Q: The target is a rhodanese-like domain-containing protein from Lachnospiraceae: MSIFKKKLTVNEAINKAHTSENAMLIDCRTKDEFNHGHVAGAVNIPLNKITEDRILRRFPDKETSLYIIGSYNFRPEKAVKAFKKLGYKNAIFGGNMEEHYGMLKK

The starting antibody Fv, numbered sequentially along each chain, is: VH: EVKLVESGGGLVQPGGSLKLSCATSGFTFSDFIMYWVRQNSEKRLEWVAFIRGKSSFTFYADIVKGRFTISRDNAKNTLYLQMSRLKSEDTAMYYCTRGVMRILEDGLKTLTLQDWGQGTLVTVSA VL: DIQMTQTTSSLSASLGDRVTISCRASQDIESYLNWYQQKPDGTVKLLIFYASNLKSGVPSRFSGSGSGTDYSLTISNLEQEDIATYFCQQTFLAPLTFGGGTKLEIL

Predicted structure:
């Protein structure tokens, strides 16, 4: 049963990931989208690359907090579910890039 | 000043067991992921295992799974490696290392094995 | 597993020289690469992290470069204390694999 909770904005998720020692900012958009502009400090894991072997080897510490940002059409929500299915219980919806303000890196 | 001091190495026959210890000081031990890394006689370095600071989460290299157990005692600031069913290929200098997640100026995080002990030698010989 | 190759296992140079040590990964490691120095007495120190970031306290004559699969450690103005074996390590995917090492000797 989900309850309605205040969603993080992308800028809030960026701040939480940057201020927490054991947290990662994950951009689940495609590699091309990421290369055309992304938040500094984000790691690109496209939704279709969230597979068991790759993710366990990339993030072997399953207690890592993962703040998942992406784009509309439910990609970040799907990515959160995918990470949780793999045992990353601290995967958290981190917002949509369409709502981001501030500088982007290429 | 960070200090890591390994002990417990020695000569053991194949199939035997040995428990290594790493005494630590100079940092808040429970805050850090700790690693064992070994170096064989050909000087090749191999990652062996790690353990999280405040949970029991552990991860092992495939070649030691089921034979080695990494553990820690946060009250004693000590890391352990229990080795069983030892083989000649386990002969190596075993290093205790402290994992440190370094944050770059742009916020990207990357793992380092920042601090290393002097090592303890394990020799497995018939 | 990601294989890390240091093609040169041993290298000799003179004091004051500039030397470059190469490291190649079997796949793109996205600059998740560290360099370590092991002195003859066995002491190991971190030099460079994330391909090109110098650890605090390491002399500026050390530098790292590269991306993708190809990386280098450069030592300028070689000093006697630089006698050591140098290892690269990728931290992109577990297991965190090391190169075979490059032993540096000074003539």

All structures and binding effects here are inferred by computation, not observed.

What does phenylalanine in place of VL Ala94, in CDR-L3, do?

A: It is predicted to boost binding, and becomes the current lead. The backbone hydrogen bonds to target Arg57 and the packing on target Pro60 remain, while packing on Arg57 fades and VH Phe57 leaves target Lys62. A ring may cover proline better than a methyl group does, though the contacts show no clear gain.

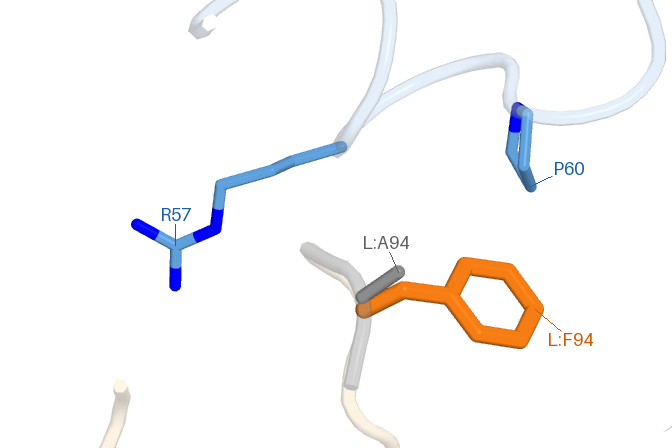
Phenylalanine replacing VL Ala94 near Arg57 and Pro60, with the old side chain gray, the new one orange and target residues blue. Only one of the repeated predictions is pictured each time, with dashes for its possible hydrogen bonds; some don't hold up in repeat predictions, and the text doesn't count them.

Q: And tyrosine in place of VH Phe59, in CDR-H2?

A: The swap is predicted to be neutral, so the lead stands. Either ring rests on target Pro60, and the hydroxyl finds no partner.

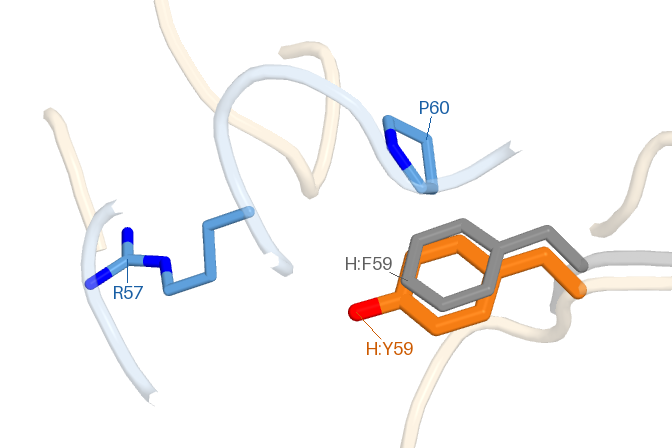
Tyrosine replacing VH Phe59 near target Arg57 and Pro60.

Q: What about valine in place of VH Arg52, with tyrosines in place of VL Phe92 and Phe94?

A: Predicted binding is about unchanged, and the lead stays. Valine still touches target Asp61, but gives up arginine's salt bridge there and its contact with target Glu63. VL Tyr92 adds a backbone hydrogen bond to target Arg58, and VL Tyr94 adds packing on target Arg57. Gains and losses may cancel.

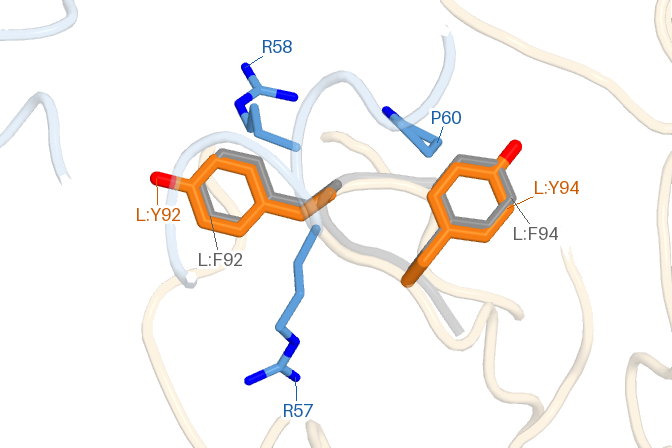
Tyrosines replacing VL Phe92 and Phe94 near target Arg57, Arg58 and Pro60.

Q: In CDR-H3, how does leucine in place of VH Gly107 fare, with isoleucine in place of VH Leu108?

A: This candidate is expected to be a stronger binder and takes the lead. Glycine only grazes target His18 and Gly41, whereas leucine lies against His18 and Ala40. Isoleucine has less contact with Gly41 than its predecessor. The added nonpolar contact plausibly helps, but the swaps come together, so neither earns sole credit.

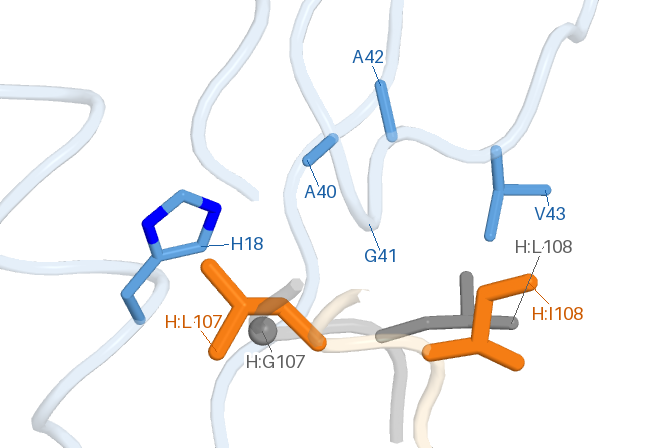
Leucine replacing VH Gly107 and isoleucine replacing VH Leu108 near target His18, Ala40 and Gly41.

Q: Suppose we put tryptophan in place of VH Leu107, glutamine in place of VL Lys55 and valine in place of VL Thr91?

A: The set is predicted to be beneficial, and all of it carries forward. Tryptophan meets the same target residues, His18 and Ala40, perhaps covering them more broadly. Neither VL position has steady target contact, before or after. VH Ser55 gains a hydrogen bond to target Glu63 and VH Lys109 now leans on His18, while VL Tyr32 loses its hydrogen bond to target Arg58. Which swap matters most is unresolved.

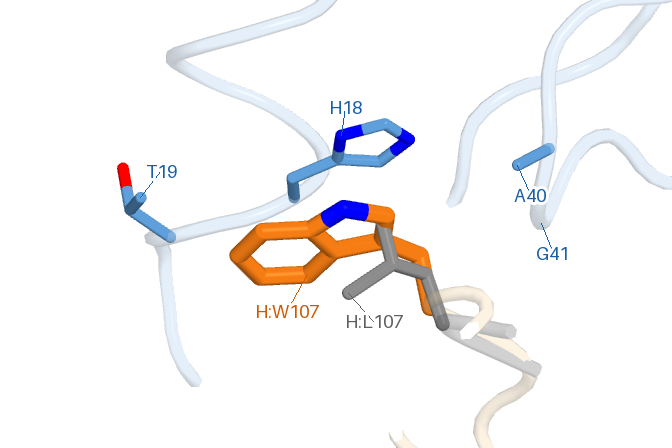
Tryptophan replacing VH Leu107 near target His18, Thr19, Ala40 and Gly41.

Q: How about tyrosine in place of VH Phe59, glutamine in place of VL Phe92 and leucine in place of VL Phe94?

A: Together they are predicted to diminish binding, so the lead holds. Glutamine only brushes target Arg58, where the ring sat firmly. Tyrosine keeps target Pro60 but loses the lead's contact with target Leu56, and leucine preserves the contacts at VL 94. Rings pair well with arginine's flat guanidinium group, making VL 92 a suspect, though an unconfirmed one.

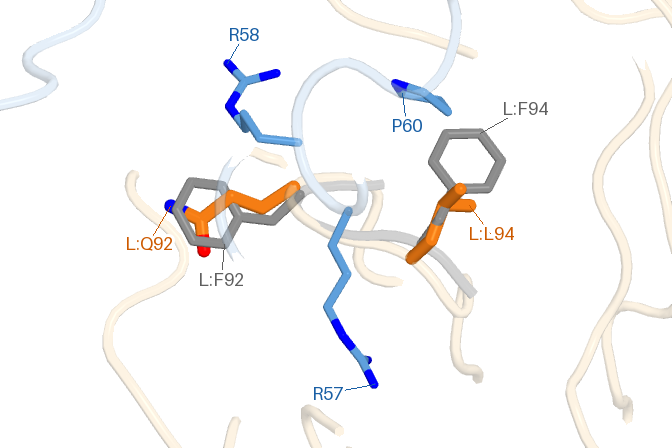
Glutamine replacing VL Phe92 and leucine replacing VL Phe94 near target Arg57, Arg58 and Pro60.

Q: What follows from isoleucine in place of VH Phe59, glutamine in place of VH Asp106 and leucine in place of VH Ile108?

A: A much weaker binder is expected, and the lead is kept. Aspartate forms a salt bridge with target Lys105 and a backbone hydrogen bond with target Gly41; uncharged glutamine holds neither. VH Ile59 keeps target Pro60 but not Leu56. The antibody shifts, and new contacts with target Glu21 apparently fail to compensate.

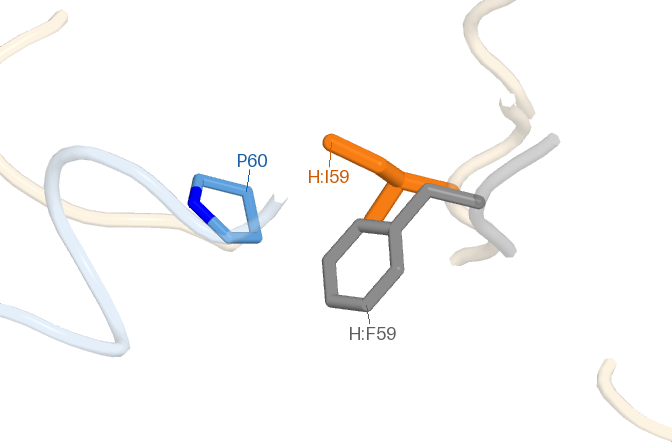
Isoleucine replacing VH Phe59 near target Pro60, with the old binder laid onto the new pose.

Q: And leucine in place of VH Ile108 alone?

A: That is predicted to be deleterious, so isoleucine stays. Both residues merely skim target Gly41, so direct contact does not explain it. The pose moves, however, and VH Asp106 loses its backbone bond to Gly41. Isoleucine's branch near the backbone may help shape the loop around the current lead's tryptophan.

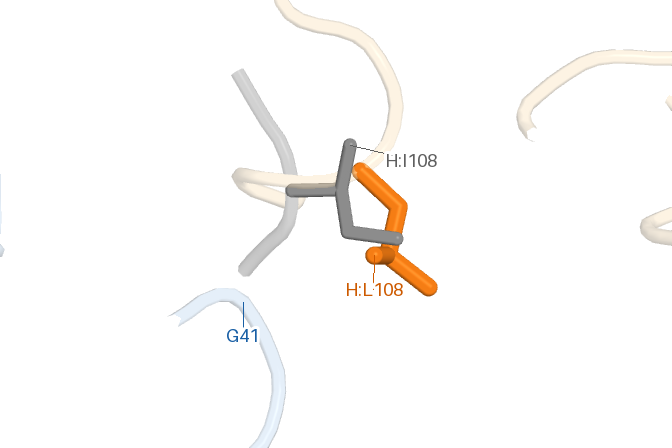
Leucine replacing VH Ile108 near target Gly41.

Q: What of tryptophan in place of VH Phe59, serine in place of VH Asp106 and leucine in place of VH Ile108?

A: This combination is predicted to diminish binding sharply and is dropped. Serine loses aspartate's hold on target Gly41 and Lys105, VH Trp59 keeps target Pro60 without Leu56, and VH Leu108 has no steady contact. In the shifted pose, VH Trp107 slides from target Ala40 to Gly41. The leucine is unfavorable alone, so serine cannot take all the blame.

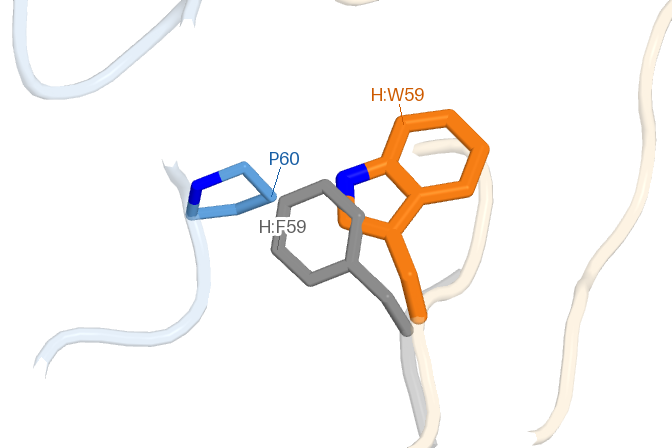
Tryptophan replacing VH Phe59 near target Pro60, with the old binder laid onto the new pose.

Q: What happens with glutamine in place of VH Lys109, in CDR-H3?

A: It is predicted to be strongly deleterious, and lysine stays. Lysine hydrogen-bonds to the backbone of target Ala17, Ser20 and Ala23 while lying against His18 and Met24. Glutamine retains only the Ala23 bond. Backbone carbonyls at the end of a helix often welcome a positive charge, and the shorter, neutral amide probably cannot fill that role.

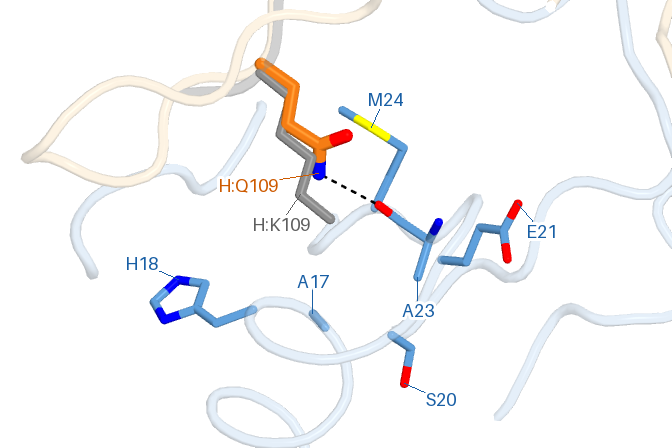
Glutamine replacing VH Lys109 near target Ala17, His18, Ser20, Ala23 and Met24.

Q: And glutamate in place of VH Asp106?

A: This candidate is expected to be a far weaker binder, leaving the lead in place. The charge is conserved, yet the contacts with target Gly41 and Lys105 vanish and the pose shifts. The extra methylene may fit this loop poorly, suggesting that charge alone is not enough.

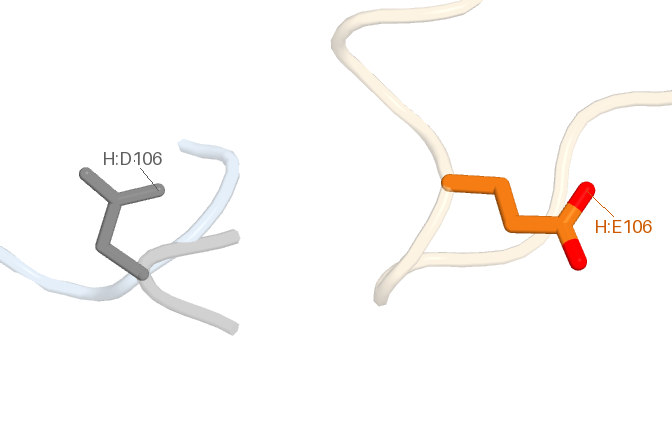
Glutamate replacing VH Asp106, with the old binder laid onto the new pose and no target residue close enough to draw.

Q: How does aspartate in place of VH Arg52 do, with isoleucine in place of VH Lys109 and tryptophan in place of VL Phe94?

A: They are predicted to diminish binding greatly, and none is kept. No reliable pose emerges, so the new contacts are unknown. Aspartate could repel target Asp61 and Glu63, the lead arginine's salt-bridge partners, and isoleucine's side chain cannot donate lysine's hydrogen bonds. The tryptophan's share is unclear.

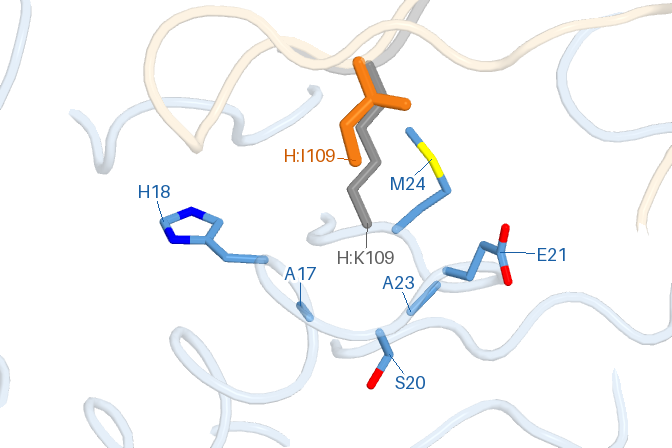
Isoleucine replacing VH Lys109 near target Ala17, Ser20, Ala23 and Met24, with the variant laid onto the earlier design's pose.

Q: What about aspartate in place of VL Leu93, in CDR-L3?

A: The swap is predicted to be highly deleterious, so the lead remains. Leucine nestles against target Arg57 and Arg58; with aspartate, the antibody's placement is too uncertain to read contacts. Although an acid beside arginines looks attractive, this position may need nonpolar contact with their hydrocarbon stems.

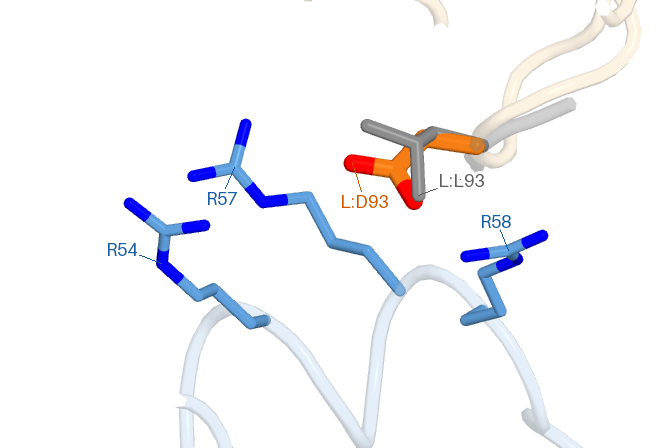
Aspartate replacing VL Leu93 near target Arg54, Arg57 and Arg58.

Q: Suppose glutamate goes in place of VH Asp106, with histidine in place of VL Phe94?

A: The pair is expected to be a much weaker binder and is set aside. Here glutamate keeps the bonds to target Gly41 and Lys105, and histidine adds a hydrogen bond to the backbone of target Arg57, so local contacts do not explain the drop. CDR-H2 loses contacts with target Leu56, Asp61 and Glu63. Glutamate fares badly alone too, perhaps because it reaches its partners only at a cost elsewhere.

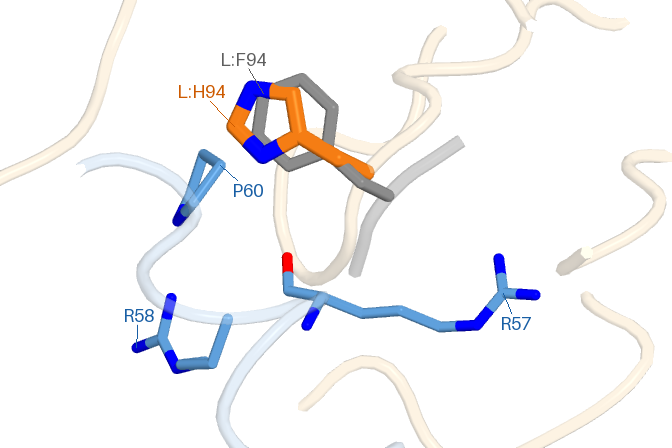
Histidine replacing VL Phe94 near target Arg57, Arg58 and Pro60.

Q: And threonine in place of VL Leu93?

A: It is predicted to diminish binding, less severely than aspartate, and leucine stays. Threonine still meets target Arg57 but loses Arg58. Both results suggest that a larger nonpolar side chain suits this spot.

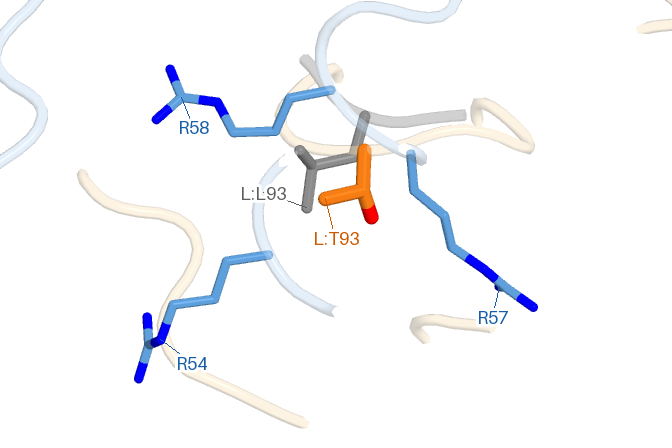
Threonine replacing VL Leu93 near target Arg54, Arg57 and Arg58.

Q: What comes of threonine in place of VH Ser55, serine in place of VH Phe57 and alanine in place of VL Phe92?

A: A weaker binder is expected, so the lead is unchanged. Threonine loses the hydrogen bond to target Glu63, serine gives up the ring's contact with target Pro60 and Asp61, and alanine scarcely reaches target Arg58. Any of these losses could contribute.

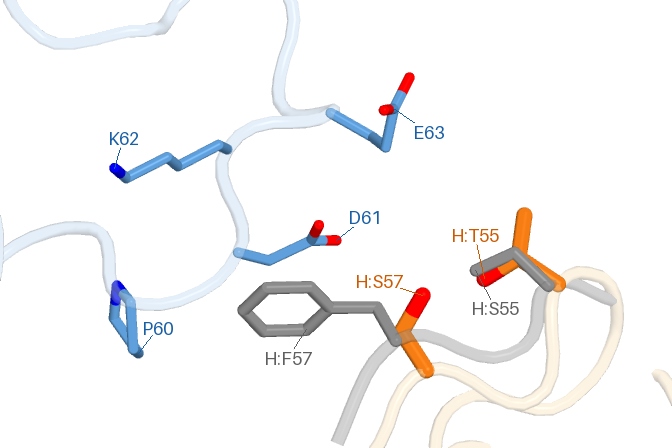
Threonine replacing VH Ser55 and serine replacing VH Phe57 near target Pro60, Asp61, Lys62 and Glu63.

Q: Which design is best overall?

A: The current lead, carrying VH Trp107 and Ile108 with VL Gln55, Val91 and Phe94. It is expected to be a far stronger binder than the starting antibody, and its interface is modelled with confidence. Its sequence is: VH: EVKLVESGGGLVQPGGSLKLSCATSGFTFSDFIMYWVRQNSEKRLEWVAFIRGKSSFTFYADIVKGRFTISRDNAKNTLYLQMSRLKSEDTAMYYCTRGVMRILEDWIKTLTLQDWGQGTLVTVSA VL: DIQMTQTTSSLSASLGDRVTISCRASQDIESYLNWYQQKPDGTVKLLIFYASNLQSGVPSRFSGSGSGTDYSLTISNLEQEDIATYFCQQVFLFPLTFGGGTKLEIL

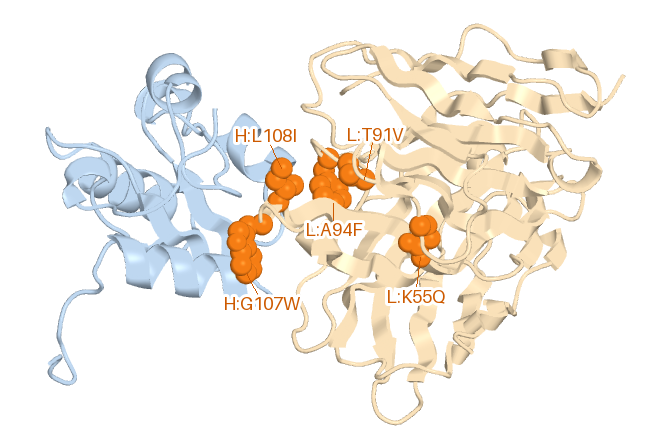
The whole final complex, with the target pale blue, the binder pale orange and side chains that differ from the start as orange spheres.

Q: What does this target want from a binder?

A: In CDR-H3, the predictions favor aspartate at VH 106 for target Gly41 and Lys105, and lysine at VH 109 for the target backbone around Ala17 to Ala23. Between them, they favor a bulky residue at VH 107 over target His18 and Ala40, with isoleucine at VH 108.

Around target Pro60, the favored design places aromatic rings at VH 50, 57 and 59 and VL 94. Target Arg57 and Arg58 appear to suit leucine at VL 93 and a ring at VL 92. VH Arg52 pairs with target Asp61 and Glu63, though one candidate loses it at no predicted net cost.

The predictions argue against small polar or acidic residues at VL 93, removing the charge at VH 109, and even the conservative swaps to glutamate at VH 106 or leucine at VH 108.